Side-chain variants of a nanobody against an archaeal HIT family protein

A loop tryptophan was the most distinctive residue of the site examined on the HIT family protein of a Nitrososphaeria archaeon. Beside it lay a short strand and a helix bearing glutamates and an arginine. The structures and binding effects of a nanobody (VHH) and its variants were all computed, not measured.

Target sequence: MVDCVFCRIAEGQEWAAVVWSDDEHIAFMDRYPVSRGHTLVTTKRHYRDLLEMDENAAGRLFSAVLRVAKAIQRALSPAGINVLQNNGSAAGQVIFHAHVHIIPRYGNPGGSIFRAGRLNVTEAELEEVAALIRKHL

Starting nanobody: QVQLQESGGGLVQPGGSLRLSCAASGSGLKFLQMGWYRQAPGKQRELVAAISIGGSTVYADSVKGRFTISRDNAKNTVYLQMNSLKPEDTAVYYCTALRLLGADEYWGQGTQVTVSS

Co-folded model of the target and the binder:
Amino acid sequence: MVDCVFCRIAEGQEWAAVVWSDDEHIAFMDRYPVSRGHTLVTTKRHYRDLLEMDENAAGRLFSAVLRVAKAIQRALSPAGINVLQNNGSAAGQVIFHAHVHIIPRYGNPGGSIFRAGRLNVTEAELEEVAALIRKHL
Amino acid sequence: QVQLQESGGGLVQPGGSLRLSCAASGSGLKFLQMGWYRQAPGKQRELVAAISIGGSTVYADSVKGRFTISRDNAKNTVYLQMNSLKPEDTAVYYCTALRLLGADEYWGQGTQVTVSS
């Protein structure tokens, strides 16, 4: 049995600042964001990483990513957006449930995503941002 | 269409208790999350507590240990038990619900809670 925090979030067994969900996907704020609005889009079904997914499932995941990324752009007016997906610990994957990062960038602090630090924020602050993004879906 | 109706607000002395209720009516009453926000005069609206469909909870730091959120999924109702109330808890309390599918978010009209000696 896989003990997976993203599975628990998808099933409602663990709280997250949810942005959007459908039958197959759930989007929620990263708990330790790189930037304001850093959002994760994940499948409700457990796949370890992208390489376990069939092509149709991967396509539907990226359609969900696009929907959420557009909402983030409208809500937060970032100067740019990284879309990042890691496969394996060597590539920086920490949670082994396939997920796509959408990371808004504002130019200050800018720079490479590979050197970016993480912010300490409260759950209430994350919910405030999630609510703003939901208004633009 | 979903409508949320709060009840249980009122005037209470410091140290007292109130229990707020919020019932959802309409169609499509499956909610991933339900919760309570409050707004004091001249302040921005803030999250008080939220509860997921599976029972996981989150609380604002200012209310931890004093307030308890619960929900009855069969009745589509969320509750807020407020104990050890302080004058700083005086606000209009709004019920919220986030639909299980999509991003539809619903808000009640609010119920006044006043904590005054």

Numbering is sequential along each chain, not by an antibody scheme, and residues belong to the nanobody unless marked as the target's. In the starting model, CDR2 lay along the target loop around Trp15, CDR1 met target Ala16 and Val18, and CDR3 spanned the target's strand at Ser21 and helix at Arg134. Each variant was made from, and compared with, the best design so far, called the incumbent.

Variant 1 carried p.Leu98Glu in CDR3, and its predicted affinity was lower. Leu98 had rested against target Val18 and Arg134, whereas the glutamate variant could not be placed reliably. Although an acid might pair with arginine, a charge beside valine was probably a poor substitute for hydrophobic packing. The starting design was retained.

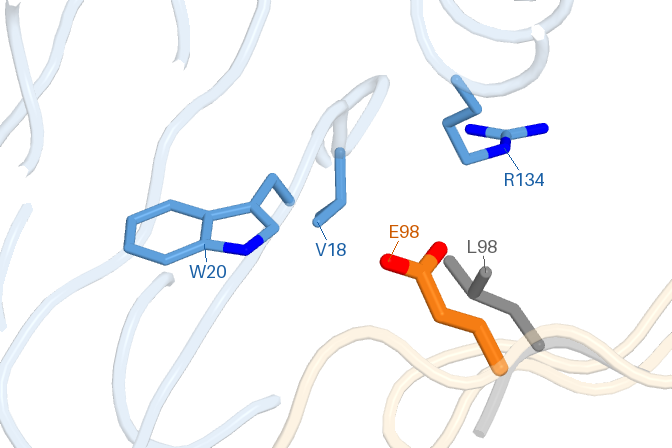
The p.Leu98Glu edit, with the old side chain in gray, the new one in orange and target Val18, Trp20 and Arg134 in blue. Dashes in these pictures mark polar contacts in a single prediction; only those that persist from model to model count as bonds in the text.

Variant 2 combined p.Leu101Pro and p.Ala103Ser in CDR3 and was predicted to bind far better. Pro101 kept the leucine's contact with target Asp22 but not Asp23. Ser103 lay against target Trp20 and Arg134, where alanine had met Arg134 and Leu137. Gln33 gained contact with target Trp15, and Leu100 exchanged its backbone hydrogen bond to target Ser21 for packing. Proline may have stiffened the loop, or serine may have suited its partly polar surroundings, but neither was tested alone. Both edits were carried forward.

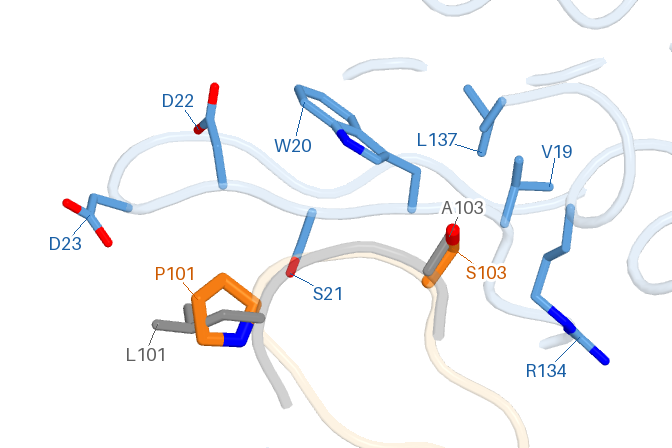
The p.Leu101Pro and p.Ala103Ser edits with target Trp20, Asp22, Asp23, Arg134 and Leu137.

With p.Leu98Trp in variant 3, predicted affinity fell sharply. No dependable pose emerged to replace the leucine's packing on target Val18 and Arg134. Together with the glutamate result, this suggested a need for moderate size as well as nonpolar character, and Leu98 stayed.

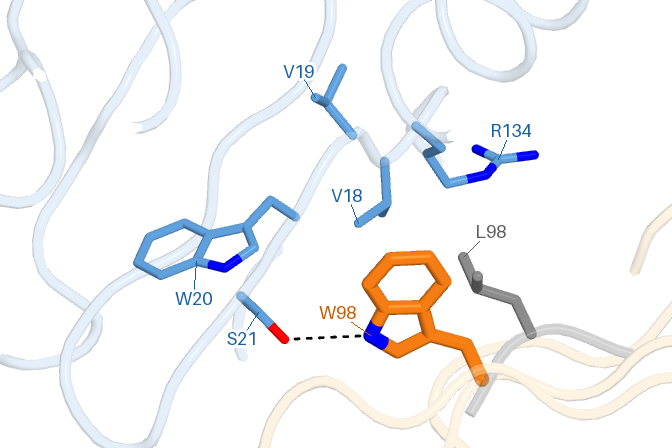
The p.Leu98Trp edit with target Val18, Trp20, Ser21 and Arg134.

Variant 4, bearing p.Leu100Met and p.Ser103Arg in CDR3, was expected to be a weaker binder. Met100 made no consistent contact where leucine had touched target Ser21, and Arg103 kept target Trp20 but lost Arg134. Leu98 also parted from target Val18, and Pro101 from target Asp22. Repulsion between the arginines may have shifted the loop, although the methionine could have contributed. Neither edit was kept.

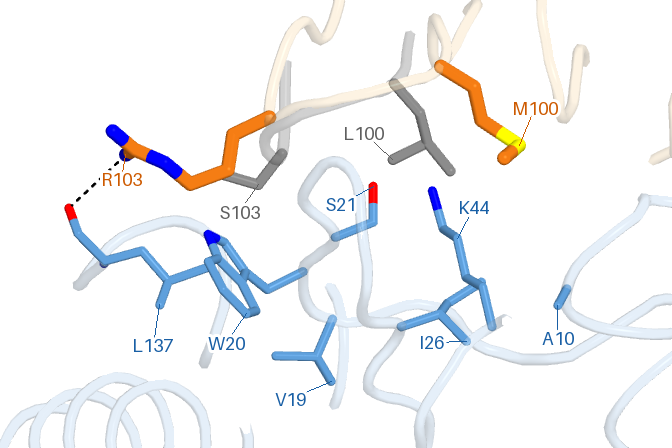
The p.Leu100Met and p.Ser103Arg edits with target Trp20, Ser21 and Leu137.

Variant 5 paired p.Leu32Ile in CDR1 with p.Ser103Asp, and predicted affinity was much lower. Leu32 had contacted target Val18, and Ser103 target Trp20 and Arg134. The new complex was too uncertain to show whether altered branching or added charge was responsible, and the incumbent stood.

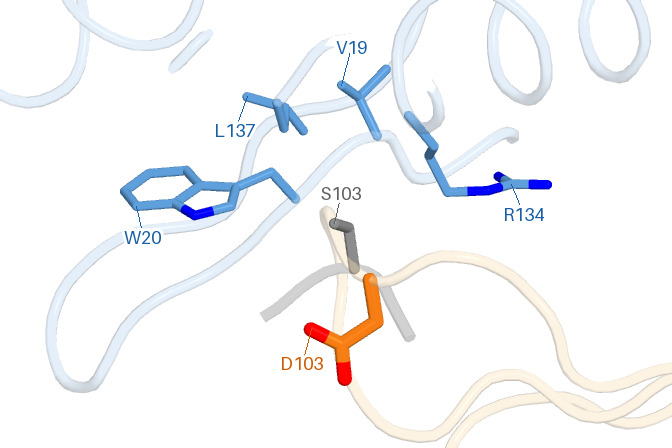
The p.Ser103Asp edit, laid onto the earlier design's pose, with target Trp20, Arg134 and Leu137.

Variant 6 introduced p.Ala50Leu in CDR2 with p.Ser103Tyr and was predicted to bind far worse. Ala50 had only grazed target Trp15, while Ser103 sat against target Trp20 and Arg134. Enlarging both small residues may have crowded the interface, but no reliable pose was available to confirm this. Both edits were dropped.

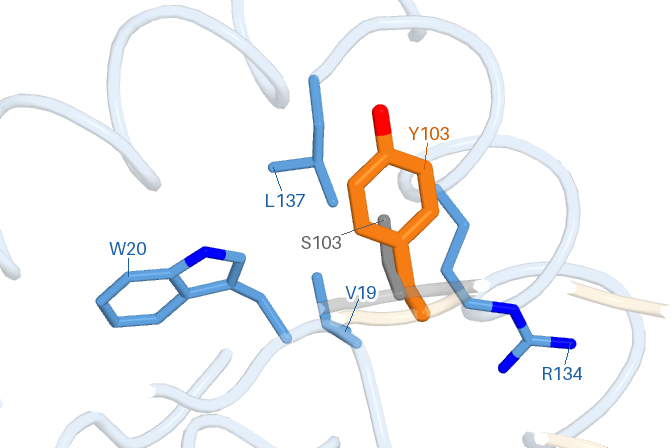
The p.Ser103Tyr edit with target Val19, Trp20, Arg134 and Leu137.

After p.Ser56Gln in CDR2 and p.Glu105Gln in CDR3, the predicted affinity of variant 7 fell steeply. Ser56 had fitted against target Glu14 and Trp15 and hydrogen-bonded to the latter's backbone, and Glu105 had formed a salt bridge with target Arg134. The variant's placement was unresolved. Glutamine was plausibly too long at the first position and lacked the charge for the second, so either edit could have mattered. Neither was retained.

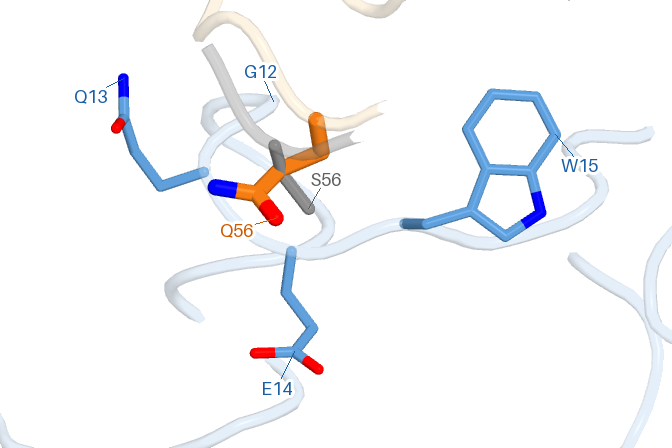
The p.Ser56Gln edit beside the target loop from Gly12 to Trp15.

Variant 8 carried p.Glu105Tyr alone and was expected to be a weaker binder. Tyrosine leaned on target Arg134 in place of the salt bridge, and Leu32 lost contact with target Val18. The edit also removed a negative charge near target Glu127, but the ion pair apparently outweighed that repulsion. Glu105 was kept.

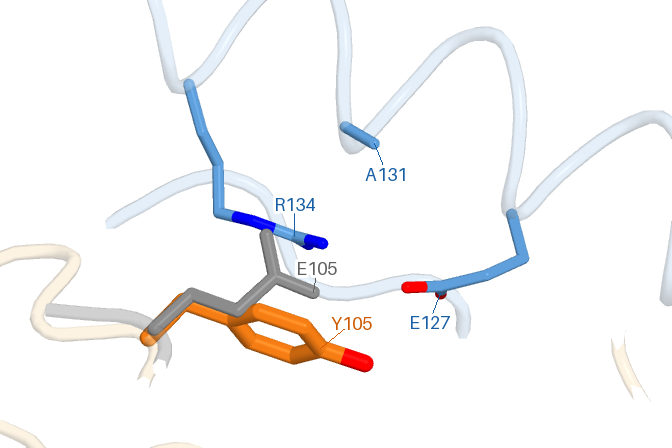
The p.Glu105Tyr edit with target Glu127, Ala131 and Arg134.

In variant 9, p.Ser52Tyr in CDR2 accompanied p.Gly102Lys in CDR3, and predicted affinity was far lower. Tyr52 lay against target Gly12 and Trp15 without the serine's hydrogen bond to the Gly12 backbone. Lys102 scarcely reached target Ser21, with which glycine had shared a main-chain hydrogen bond. Gln33 left target Trp15 and Ala16 and replaced Tyr37 in bonding to target Glu127, while the Leu47 backbone bonded to target Glu128. The added bulk seemed to have displaced the nanobody, and the variant was set aside.

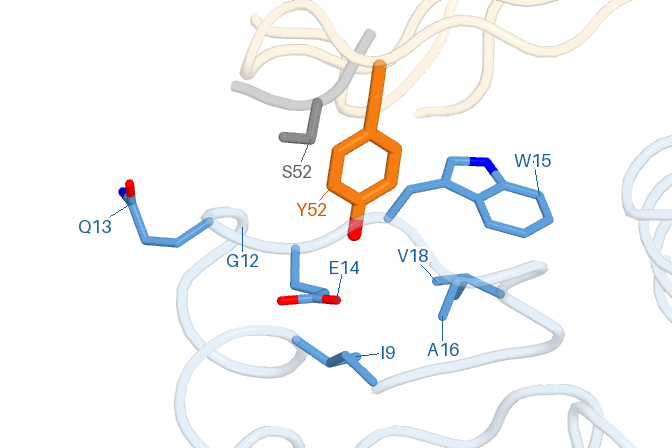
The p.Ser52Tyr edit with target Gly12, Trp15 and Ala16.

Variant 10, with p.Gln33Met in CDR1 and p.Ser103Lys, was predicted to bind much worse. It yielded no trustworthy pose. A methionine side chain could not have donated the glutamine's hydrogen bond to the backbone of target Ala16, and lysine would have brought positive charge near target Arg134. These possible costs were not separated, and the incumbent was unchanged.

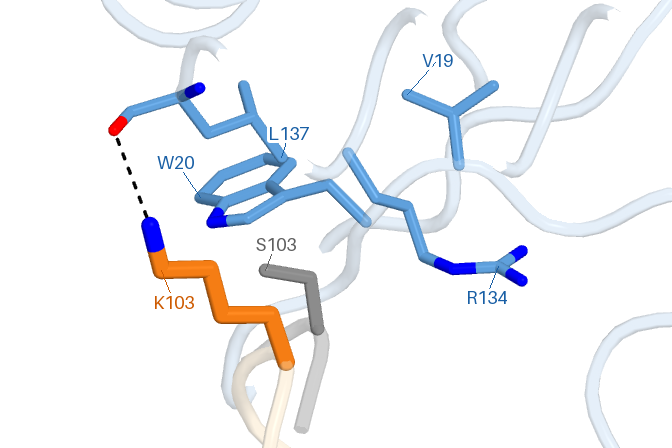
The p.Ser103Lys edit with target Trp20, Arg134 and Leu137.

Variant 11 shortened a CDR1 side chain through p.Gln33Asn, and predicted affinity rose. Asn33 preserved the hydrogen bond to the backbone of target Ala16 but no longer touched target Trp15, which Ala50 and Ser52 now packed against. The Gly102 backbone gained further hydrogen bonding to target Ser21, while Leu100 lost its packing there and Tyr37 its bond to target Glu127. The shorter amide may have let CDR2 settle closer to the tryptophan. This variant became the incumbent.

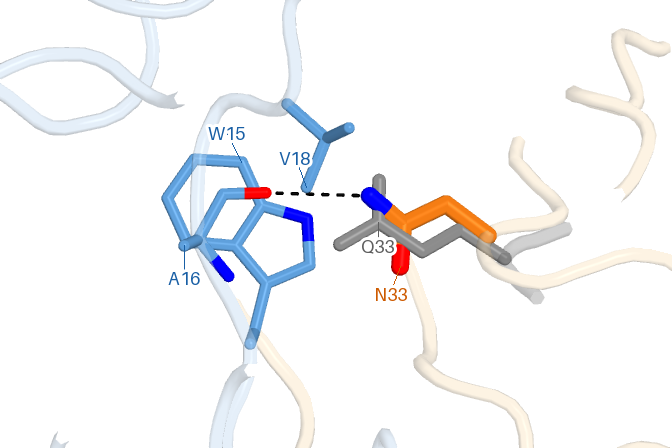
The p.Gln33Asn edit with target Trp15, Ala16 and Val18.

For variant 12, which carried p.Ser103Tyr by itself, predicted affinity was lower. Tyrosine maintained the serine's contacts with target Trp20 and Arg134 and added Leu137, so the contacts did not explain the decline. Ser103 remained.

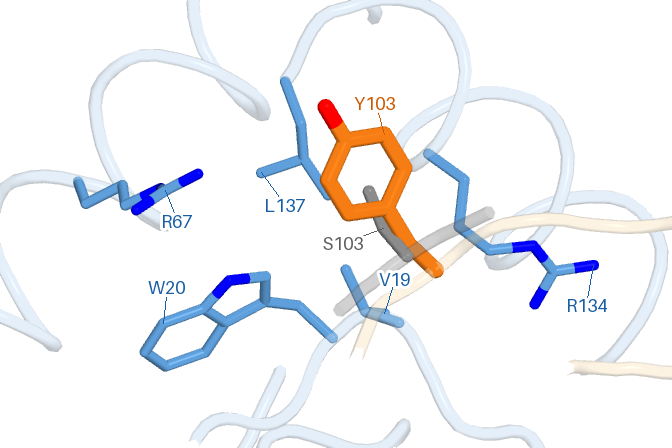
The p.Ser103Tyr edit with target Trp20, Arg67, Arg134 and Leu137.

Variant 13 joined p.Gly54Lys in CDR2 to p.Ser103Lys and was predicted to bind worse. Lys54 retained the main-chain hydrogen bond with target Gly12 and added packing on target Gly12 and Gln13. Lys103 reached target Leu137 as well as Trp20 and Arg134, but Ser52 lost target Trp15. Reduced backbone freedom at position 54, or a positive charge beside the target arginine, may have outweighed the extra packing. Neither edit was adopted.

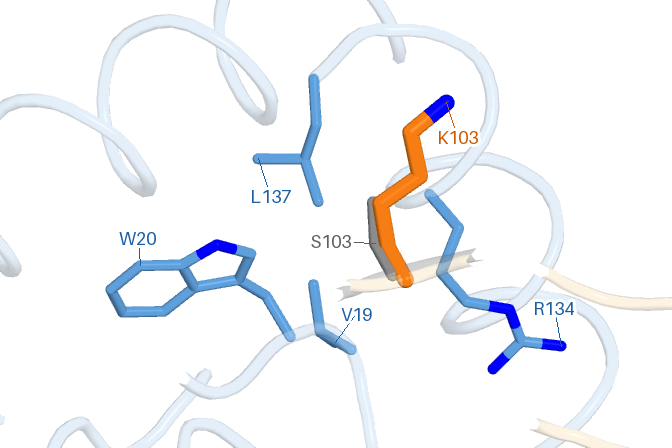
The p.Ser103Lys edit with target Val19, Trp20, Arg134 and Leu137.

With p.Pro101Arg and p.Gly102Lys in variant 14, predicted affinity fell. Arg101 formed a salt bridge with target Asp23 in place of the proline's packing on Asp22, while Lys102 lost the glycine's hydrogen bonding to target Ser21. The Leu100 backbone bonded to that serine instead, Tyr37 bonded to target Glu127, and Ser52 touched target Gly12, but Ser103 left target Arg134. The new contacts apparently did not make up for losing the glycine, and the incumbent held.

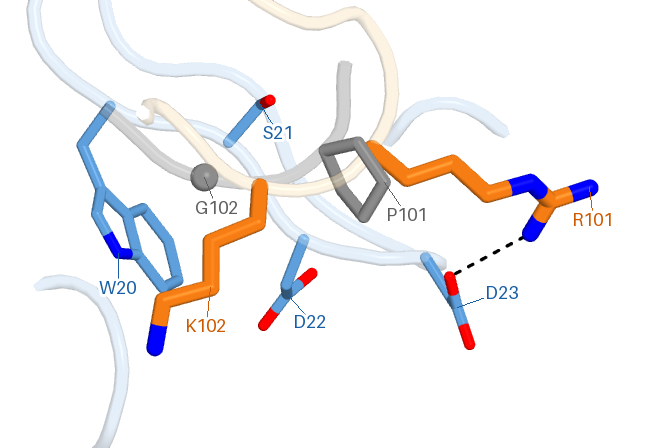
The p.Pro101Arg and p.Gly102Lys edits with target Trp20, Ser21, Asp22 and Asp23.

Variant 15 carried p.Leu32Gln in CDR1 and p.Pro101Leu in CDR3 and was expected to be a stronger binder. Gln32 only brushed target Val18, against which leucine had packed, and Leu101 contacted target Asp22 as proline had. The Leu100 backbone regained its hydrogen bond to target Ser21, while Gly102 kept only its main-chain pairing with that residue. A polar residue may have suited the interface rim, or the loop may have relaxed without proline, but the contacts offered no clear cause. Both edits entered the incumbent.

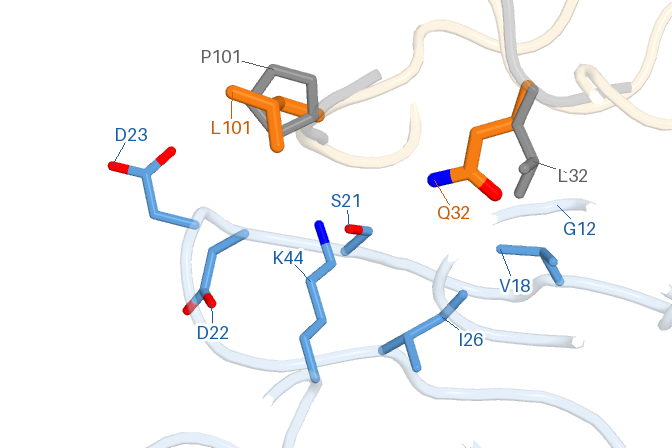
The p.Leu32Gln and p.Pro101Leu edits with target Val18, Ser21, Asp22 and Asp23.

Variant 16 added a methyl group through p.Gly102Ala, and its predicted affinity was far lower. The main-chain hydrogen bond with target Ser21 gave way to a marginal contact, and Ser103 lost target Arg134 and Leu137. New contacts from framework Tyr37 and Leu47 to target Glu127 did not compensate. Close approach to the strand probably depended on glycine's small size or its backbone angles, and Gly102 was retained.

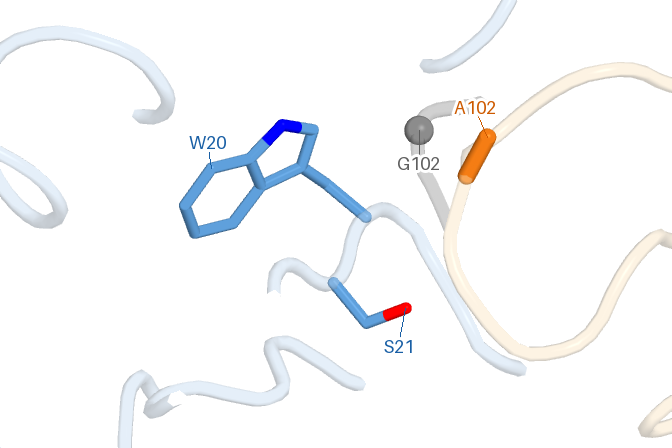
The p.Gly102Ala edit with target Trp20 and Ser21.

Variant 17, combining p.Asn33Trp and p.Gly102Arg, was expected to be a much weaker binder. Asn33 and Gly102 had hydrogen-bonded to the target backbone at Ala16 and Ser21, respectively, and their replacements left no credible arrangement of the complex. Large side chains presumably obstructed one or both places. The edits were discarded.

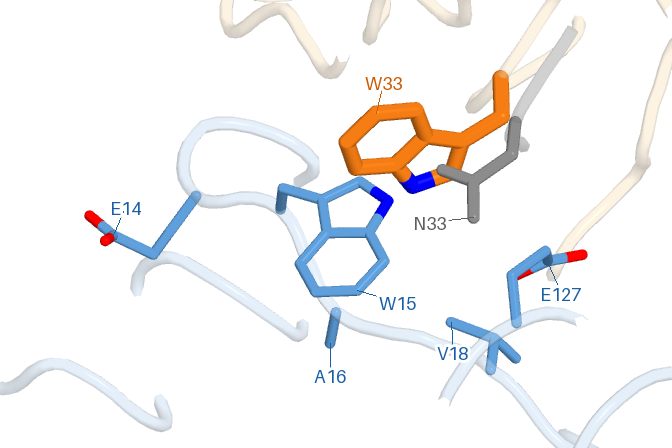
The p.Asn33Trp edit with target Trp15, Ala16, Val18 and Glu127.

Variant 18 brought together p.Ser103Pro and p.Glu105Leu, and predicted affinity fell. Pro103 kept the serine's contacts with target Trp20 and Leu137 but lost Arg134, which Leu105 only skimmed where glutamate had formed a salt bridge. A looser hold on that arginine was a likely cause, and the incumbent was kept.

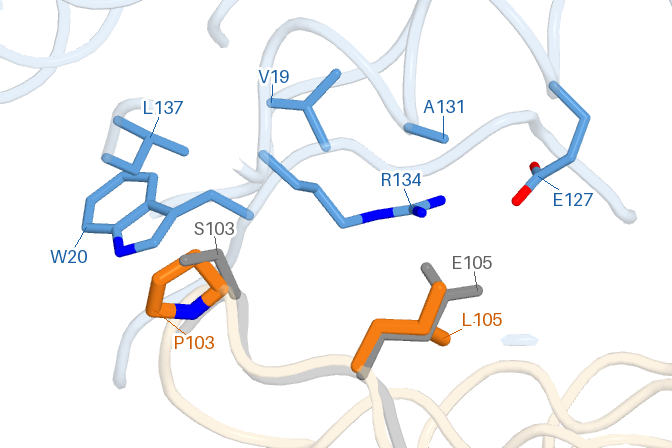
The p.Ser103Pro and p.Glu105Leu edits with target Trp20, Glu127, Arg134 and Leu137.

The highest-ranked design was variant 15, which had a confidently modelled interface and was predicted to bind far better than the start. It differed by p.Leu32Gln, p.Gln33Asn and p.Ala103Ser, position 101 having returned to leucine.

Final nanobody: QVQLQESGGGLVQPGGSLRLSCAASGSGLKFQNMGWYRQAPGKQRELVAAISIGGSTVYADSVKGRFTISRDNAKNTVYLQMNSLKPEDTAVYYCTALRLLGSDEYWGQGTQVTVSS

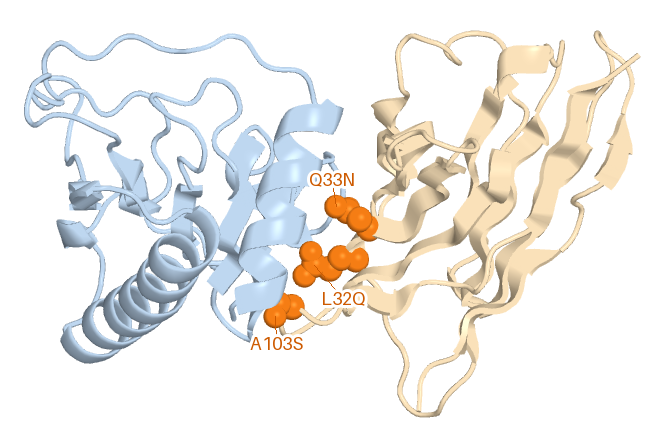
The whole final complex, with the target in pale blue, the nanobody in pale orange and the side chains that differ from the start as orange spheres.

Overall, the predictions favored a binder that reached the target's backbone with small residues. Ser52 and Gly54 bonded to target Gly12, Ser56 to target Trp15, and Gly102 to target Ser21, while a short amide at position 33 served target Ala16 better than a longer one. They also favored a medium-sized hydrophobic residue at position 98 against target Val18 and Arg134, an acid at 105 to pair with that arginine, and serine at 103 beside target Trp20. Leu47, Ile53 and Val58 added packing but were never varied. Positions 32 and 101 seemed more permissive, with glutamine and leucine the preferred combination.

Single edits argued against even a methyl group at position 102, an acid or a large ring at 98, and tyrosine at 103 or 105. Paired edits suggested, less directly, avoiding bulk at the small CDR2 positions and charge at 103. Extra packing alone did not ensure higher predicted affinity, and the models favored keeping the backbone hydrogen bonds and the salt bridge to target Arg134 intact.